# Reading an antibody interface on a cation efflux protein

The target is a cation efflux system protein from Enterobacteriaceae, possibly a single domain of it.

Target sequence: MCRLALPGFIDKVYPLTVGDKVQKGTPLLDLTIPDWVEAQSEYLLLRETGGTATQTEGILERLRLAGMPEADIRRLIATQKIQTRFTLKAPNWMA

The binder is an antibody Fv with a heavy chain (HC) and a light chain (LC), each numbered sequentially.

Starting design: VH: QVQLQQWGAGLLKPSETLSLTCAVYGGSIHDELWSWIRQPPGKGLEWIGEIVSSGITDYNPSLKSRVTISVDTSKNQFSLKLSSVTAADTAVYYCARITSNDDSLNFGNWGQGTLVTVSS VL: DVVMTQSPLSLPVTPGEPASISCRSSQSLLDDEGKNNLDWYLQKPGQSPQLLIYLASNRLSGVPDRFSGSGSGTDFTLKISRVEAEDVGVYYCMQSLEEPPTFGQGTKVEIK

Predicted structure:
Amino acid sequence: MCRLALPGFIDKVYPLTVGDKVQKGTPLLDLTIPDWVEAQSEYLLLRETGGTATQTEGILERLRLAGMPEADIRRLIATQKIQTRFTLKAPNWMA
Amino acid sequence: QVQLQQWGAGLLKPSETLSLTCAVYGGSIHDELWSWIRQPPGKGLEWIGEIVSSGITDYNPSLKSRVTISVDTSKNQFSLKLSSVTAADTAVYYCARITSNDDSLNFGNWGQGTLVTVSS
Amino acid sequence: DVVMTQSPLSLPVTPGEPASISCRSSQSLLDDEGKNNLDWYLQKPGQSPQLLIYLASNRLSGVPDRFSGSGSGTDFTLKISRVEAEDVGVYYCMQSLEEPPTFGQGTKVEIK
């Protein structure tokens, strides 16, 4: 099982049947990472209250460095909704 | 209301670099996703890629080796460069703002389009 | 890439009559939340595309209720209950479930 680089919770482990091939993108785990949730909340608050580009971009960089995937960061920006669960999916080397 | 105005050279020779600029009016370029989409003659629309103002990009794998999308936040503009063009790159090019409706991402605001023709 | 196939490619209509456009995807567009990631766009003559329908069946604000979307999985339909002159143009379906997002080849609706 993967170890979390930050404090977090495993919410769900996806079952795999004996003999299954693991394709790229197969869900493995659902995670909650409180530091990601907190930073997203901070980002959205600053965005709502007129924070500077430097302030909002700084929080997004913190999320990137903390390991939040760039696709999820783009989705946060576009939807303006906190993503509380992250599905860890199979990388190419597991396929 | 957000409005997009685009410009750039419309006639290129093979091997040149396509360069287009899109200006954002009625809103800030910050904290939004911006995209380029093209429409070759007689074909459907093709997504080229997207950028957020912080510089995070994502490109269509079919074009990734030749595409650069950039933001100039001081001018409230973003741009497309497509290197090593051929006749296959002849198309109408659109800039667009990515919008969200019920957590789906869509192309909600579009520029006026720029026809780019690559001569033979 | 997910292939989007529209039919018909050309649709001449009489004003006031219904019109129906089909869109089929090469794979299911249902996501984990049960949403169909299928949009419809209209490109009127001389204009840029505009969003009409998102998530298969939801009209964007300001789109007349004569437009309706339906379908699930791989088969989707856009219907115009009574075609008006302003409805002419090219209609595109687009999938946004898989990257890259991909469009159908378009259906040209015109008055006959």
């Amino acid at each position: 099982m993967c170890r979390l680089a930050l404090p977090g919770f495993i919410d769900k482990v996806y079952p795999l049947t004996v003999g299954d091939k693991v394709q790229k993108g197969t869900p493995l785990l659902d995670l909650t990472i409180p530091d990601w949730v907190e930073a997203q909340s901070e980002y959205l608050l600053l965005r709502e209250t007129g924070g500077t580009a430097t302030q909002t971009e700084g929080i997004l960089e913190r999320l990137r460095l903390a390991g939040m995937p760039e696709a999820d960061i783009r989705r946060l920006i576009a939807t303006q909704k906190i993503q509380t669960r992250f599905t860890l999916k199979a990388p190419n080397w597991m396929a | 209301q957000v409005q997009l105005q685009q410009w750039g050279a419309g006639l290129l020779k093979p091997s040149e670099t396509l360069s287009l600029t899109c200006a954002v009016y009625g809103g800030s370029i910050h904290d939004e996703l911006w995209s380029w989409i093209r429409q070759p003659p007689g074909k459907g629309l093709e997504w080229i890629g997207e950028i957020v103002s912080s510089g995070i990009t994502d490109y269509n794998p079919s074009l990734k080796s030749r595409v650069t999308i950039s933001v100039d936040t001081s001018k409230n503009q973003f741009s497309l460069k497509l290197s090593s063009v051929t006749a296959a790159d002849t198309a109408v090019y659109y800039c667009a703002r990515i919008t969200s409706n019920d957590d789906s991402l869509n192309f909600g605001n579009w520029g006026q389009g720029t026809l780019v023709t690559v001569s033979s | 890439d997910v292939v989007m196939t529209q039919s018909p490619l050309s649709l001449p209509v009489t004003p006031g009559e219904p019109a129906s456009i089909s869109c089929r995807s090469s794979q299911s567009l249902l996501d984990d939340e049960g949403k169909n990631n299928l949009d419809w766009y209209l490109q009127k003559p001389g204009q840029s595309p505009q969003l009409l329908i998102y998530l298969a069946s939801n009209r964007l604000s300001g789109v007349p209720d004569r437009f309706s979307g339906s379908g699930s999985g791989t088969d989707f339909t856009l219907k115009i209950s009574r075609v008006e002159a302003e409805d002419v143009g090219v209609y595109y379906c687009m999938q946004s479930l898989e990257e890259p997002p991909t469009f159908g080849q378009g259906t040209k609706v015109e008055i006959k």

The site is mostly helical and runs from Y43 to K81, mixing basic, acidic and nonpolar side chains. Residues without a chain label belong to the target. All structures are modelled, and every binding verdict is a prediction drawn from them, not a measurement.

## HC E to V at position 50, I to Q at 56, D to N at 103

How does this first round compare with the start?

Predicted binding is far weaker, with no reliable pose. Originally HC E50 forms a salt bridge with R74, HC I56 packs against E70 and R74, and HC D103 pairs with K81. Valine cannot pair with arginine, which may contribute.

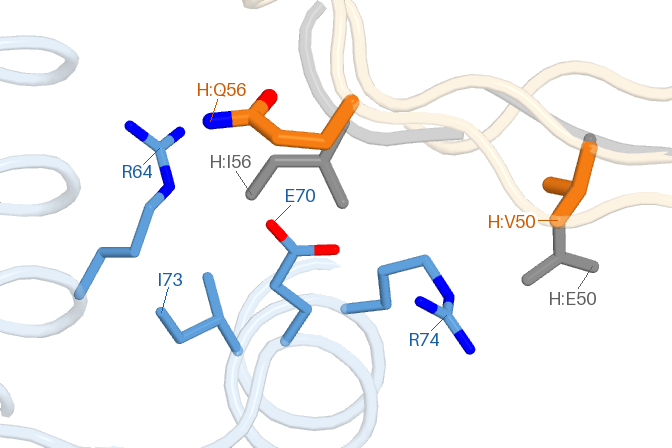
HC Q56 and V50 are overlaid on the earlier pose near E70 and R74, with old side chains gray, new ones orange and target residues blue. In every panel, a dashed line is a polar contact in that particular model; the text counts only contacts that most of the models share.

## HC E to D at position 50, D to N at 103

What happens with more conservative changes?

Predicted binding is essentially unchanged. The shorter HC D50 still reaches R74, while HC N103 loses the K81 salt bridge, suggesting that pair is dispensable.

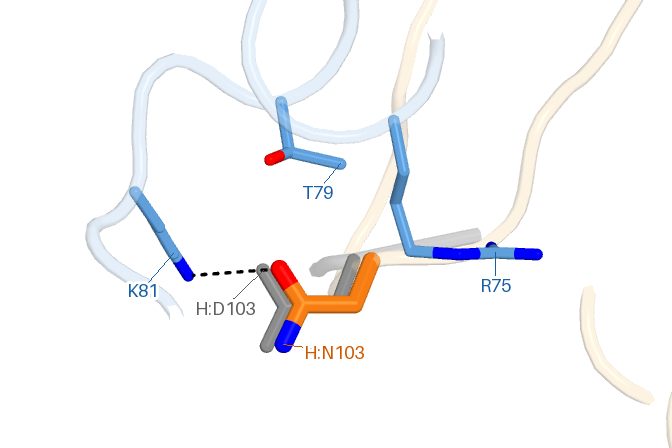
HC D to N at position 103 appears with R75, T79 and K81.

## HC D to N at position 31, S to T at 53; LC S to L at 96

How do an amide and extra bulk fare?

The modelled interaction gets stronger, making this the running best. In CDR-H1, HC N31 keeps its hydrogen bonds to Y43 and R47 and adds T56. HC T53 now packs against E57, and LC L96 reaches R74. Any of these may help.

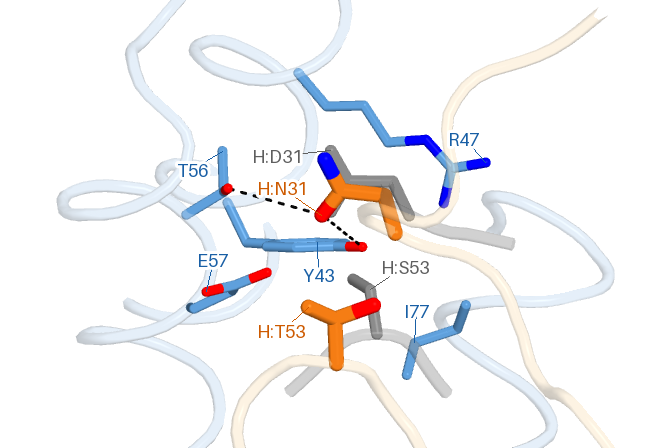
HC N31 and T53 replace D and S near Y43, R47, T56 and E57.

## HC N to G at position 31, S to D at 100

What follows from removing a side chain and adding a charge?

The variant ranks lower. HC G31 retains only its backbone bond to R47, giving up Y43 and T56. In CDR-H3, HC D100 only grazes T79, where serine packed.

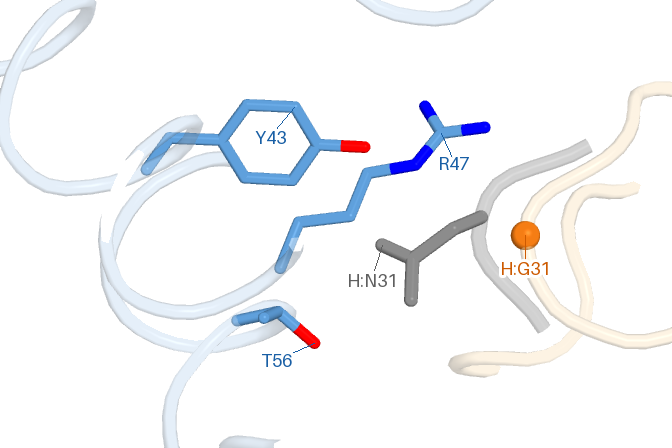
HC N to G at position 31 appears with Y43, R47 and T56.

## HC H to K at position 30, T to H at 53, D to Y at 103

How does the model treat changes across the heavy-chain loops?

Predicted binding is reduced. HC K30 loses histidine's contacts with A53 and E57, and HC H53 shifts from E57 to A53. HC Y103 packs against T79 and K81 without aspartate's polar bonds. Their separate effects are unknown.

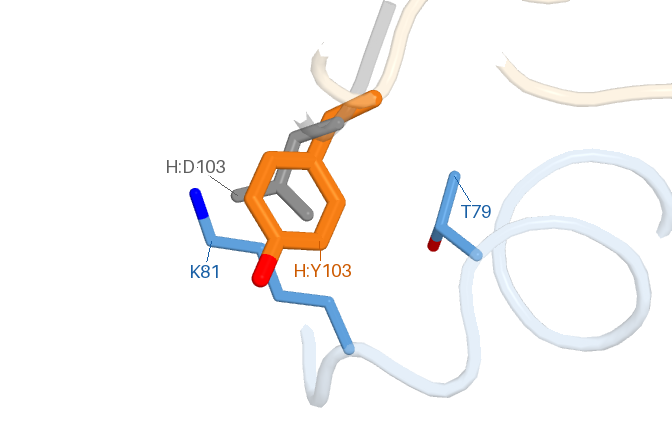
HC D to Y at position 103 appears with T79 and K81.

## HC N to I at position 31, S to N at 54, L to D at 105

What does reshuffling polarity do?

This comes out far behind in the prediction, and no dependable pose emerges. Isoleucine cannot make HC N31's side-chain hydrogen bonds. HC S54 had packed against E57, and HC L105 against R74, R75 and A78. The cause stays unclear.

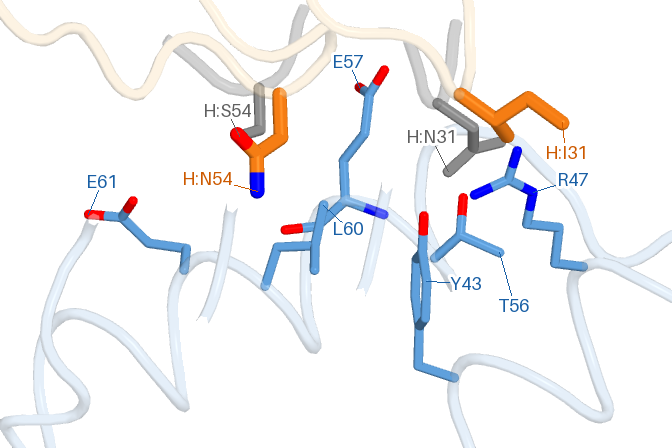
HC I31 and N54 are overlaid on the earlier pose near Y43, T56 and E57.

## HC G to S at position 55, L to E at 105

Where do a new hydroxyl and acid land?

Predicted binding is improved, and both changes join the running best. In CDR-H2, HC S55 hydrogen-bonds to E61, where glycine made no lasting contact. HC E105 stays against A78 and gains a salt bridge with R74. Either could be responsible.

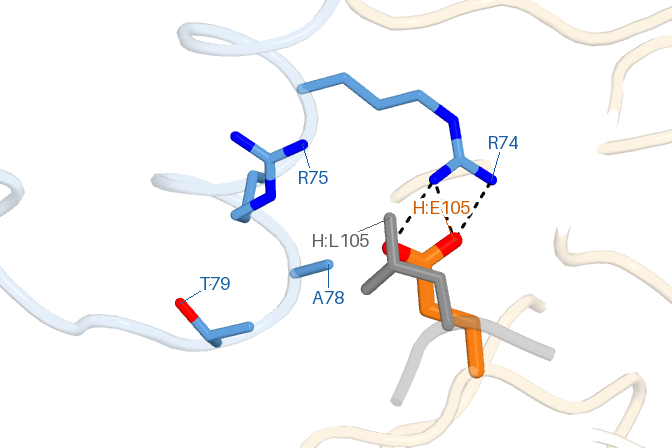
HC L to E at position 105 appears with R74, R75 and A78.

## HC S to G at position 55, D to G at 102

What is the effect of two glycines?

The modelled interaction gets much weaker. HC G55 loses the E61 bond, while HC position 102 has no stable contact before or after. Glycines may loosen the loops, since contacts alone hardly explain so large a drop.

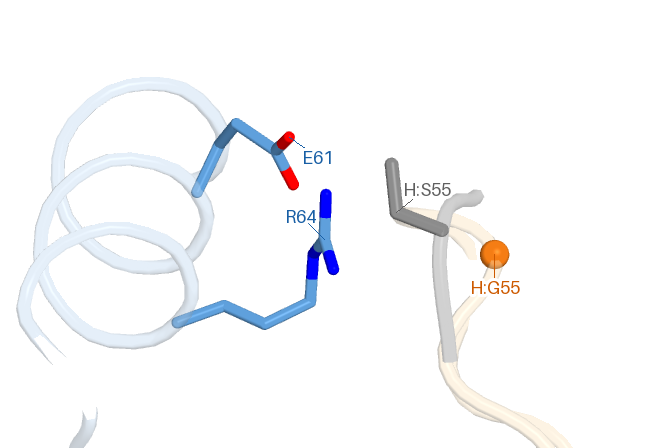
HC S to G at position 55 appears with E61 and R64.

## HC H to T at position 30, N to M at 31, S to H at 55

How do these polar positions respond?

The ranking holds about level. HC T30 trades a bond to G51's backbone for packing on E57. HC M31 keeps R47 but loses Y43 and T56, and HC H55 packs against E61 and R64. Packing may offset the lost hydrogen bonds.

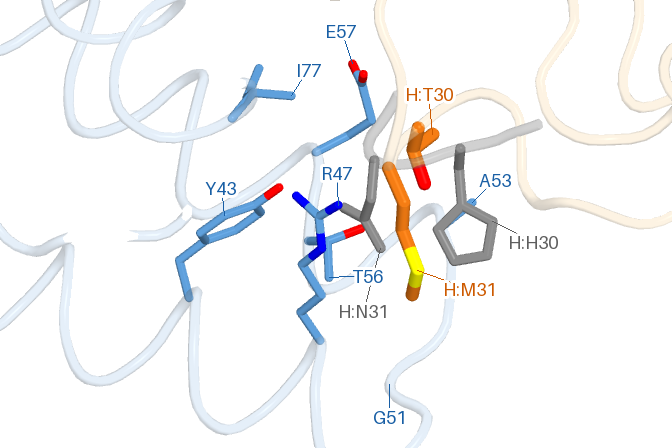
HC M31 and T30 replace N and H near Y43, R47, A53 and E57.

## HC S to P at position 28, D to H at 58, E to L at 105

What does removing two acids while adding proline do?

The variant comes out ahead in the prediction and becomes the running best. HC P28 makes no lasting contact, HC H58 only brushes E70 and R74, and HC L105 keeps A78 but loses the R74 salt bridge. Elsewhere, HC N31 packs against T56 and HC D103 regains a backbone bond to R75. The contacts offer no clear explanation.

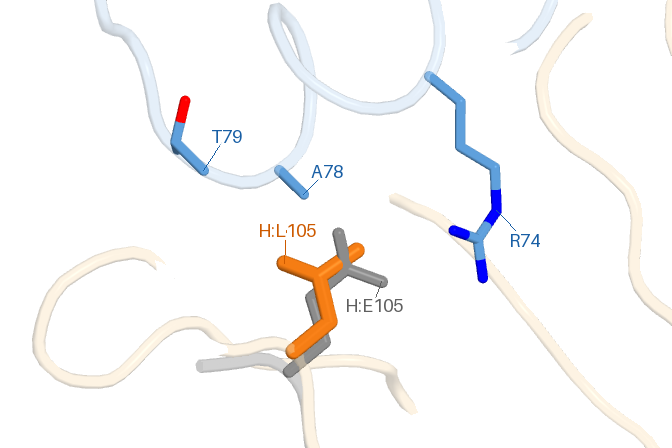
HC E to L at position 105 appears with R74, A78 and T79.

## HC L to Y at position 33, S to T at 54

How do larger side chains fare here?

Predicted binding is much weaker. HC Y33 keeps leucine's contacts with R74 and I77 but loses A78, while HC T54 preserves serine's bond to E57. CDR-H1 also loses contacts nearby, so the ring may fit poorly.

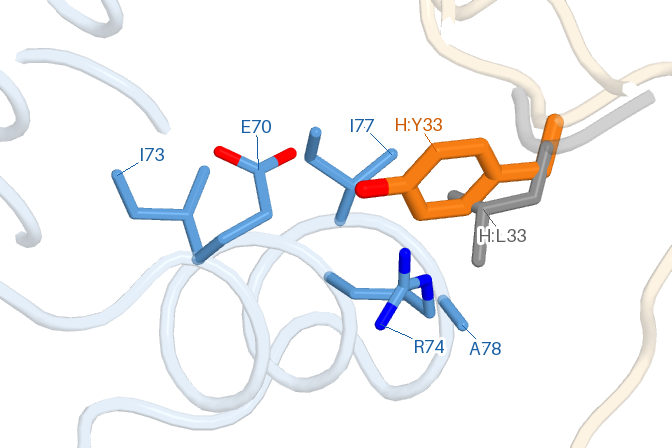
HC L to Y at position 33 appears with R74, I77 and A78.

## HC S to D at position 100, D to N at 103; LC E to N at 99

What comes of moving charges around the CDR3 loops?

Predicted binding barely moves. HC D100 packs against T79 as serine did, and HC N103 replaces the K81 salt bridge with a hydrogen bond. LC position 99 stays off the target.

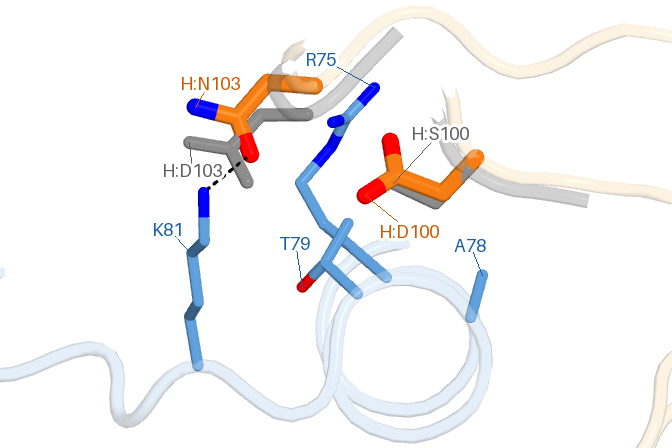
HC N103 and D100 replace D and S near R75, T79 and K81.

## HC S to D at position 100; LC E to N at 99

What if HC D103 stays in place?

The result again ranks alongside the running best, with the same T79 packing. Comparison with the previous round suggests the charge at HC position 103 matters little.

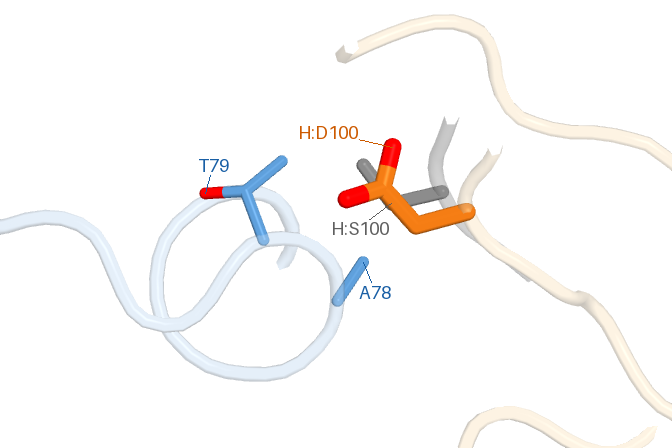
HC S to D at position 100 appears with A78 and T79.

## HC T to K at position 57, S to D at 100

What does a lysine in CDR-H2 do?

The modelled interaction stays much the same. HC K57, like threonine, finds no steady partner, and HC D100 keeps T79.

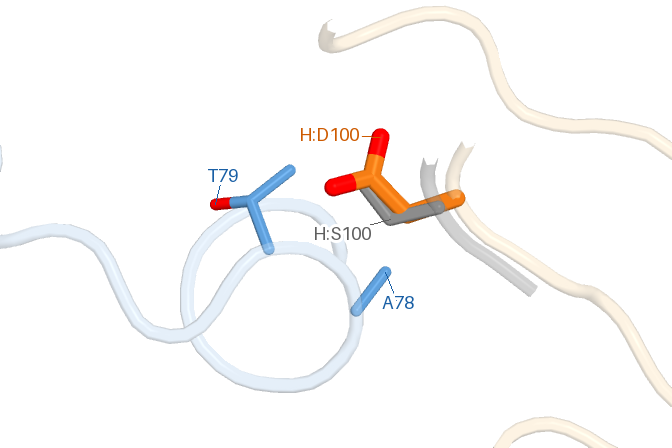
HC D100 replaces serine beside A78 and T79.

## HC S to D at position 100, D to N at 103; LC L to A at 29

How does trimming CDR-L1 combine with these changes?

Predicted binding is about unchanged. LC position 29 remains outside the interface. HC D100 keeps T79, and HC N103 hydrogen-bonds to K81 but loses R75.

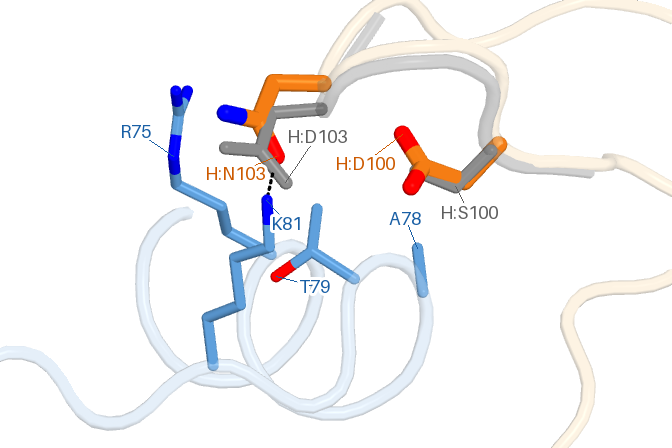
HC N103 and D100 stand in for D and S near T79 and K81.

## HC V to Q at position 52, S to N at 100; LC L to Y at 96

How does R74 take to new neighbors?

The variant ranks far lower. HC Q52 still packs against R74, LC Y96 adds a hydrogen bond to it, and HC N100 keeps T79. However, HC L33 loses R74, HC S55 loses E61 and HC I56 loses I73, which suggests crowding.

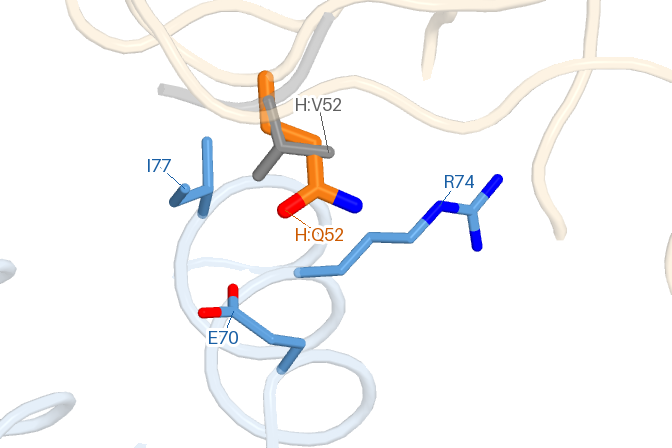
HC V to Q at position 52 appears with E70, R74 and I77.

## HC S to D at position 100; LC L to A at 60

What happens when CDR-L2 is trimmed too?

The prediction is effectively a tie. Neither residue at LC position 60 engages the target, and HC D100 again rests against T79.

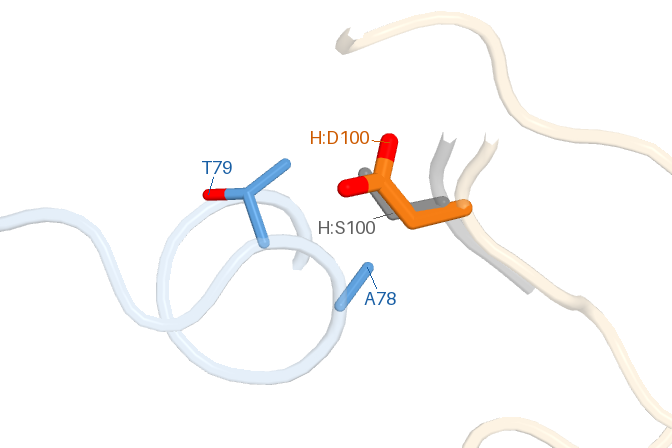
HC S to D at position 100 is shown beside A78 and T79.

## What the target wants

The overall best comes from the round introducing HC P28 and H58, and also carries HC N31, T53 and S55 and LC L96. Its predicted binding is far stronger than the start's, with moderate confidence in the interface.

Final design: VH: QVQLQQWGAGLLKPSETLSLTCAVYGGPIHNELWSWIRQPPGKGLEWIGEIVTSSITHYNPSLKSRVTISVDTSKNQFSLKLSSVTAADTAVYYCARITSNDDSLNFGNWGQGTLVTVSS VL: DVVMTQSPLSLPVTPGEPASISCRSSQSLLDDEGKNNLDWYLQKPGQSPQLLIYLASNRLSGVPDRFSGSGSGTDFTLKISRVEAEDVGVYYCMQLLEEPPTFGQGTKVEIK

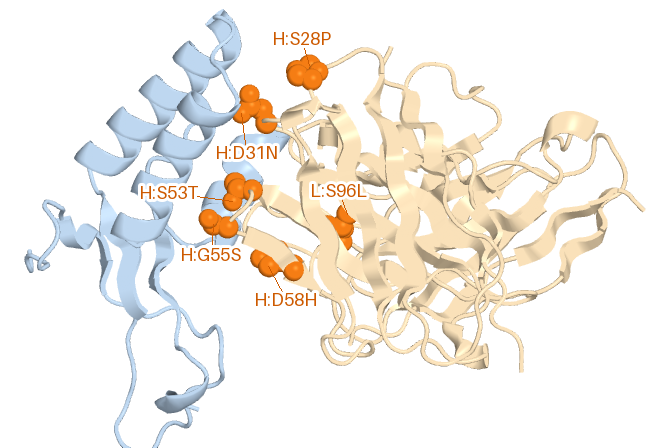
The final complex shows the target in pale blue, the binder in pale orange and side chains differing from the start as orange spheres.

The predictions favor an interface carried by the heavy chain. R74 suits an acid at HC position 50, surrounded by aliphatic HC L33, V52 and I56, with HC L105 against A78. HC H30 and N31 supply hydrogen bonds around Y43, R47, G51 and T56, while the small hydroxyls of HC S54 and S55 meet E57 and E61, though packing can substitute at positions 30, 31 and 55. Near T79 and K81, HC position 100 accepts S or D, and position 103 accepts D or N.

The predictions argue against bulkier residues crowding R74, losing the acid at HC position 50, and glycine at HC positions 31, 55 or 102. Each of these appears only alongside other changes, so the warnings remain inferences.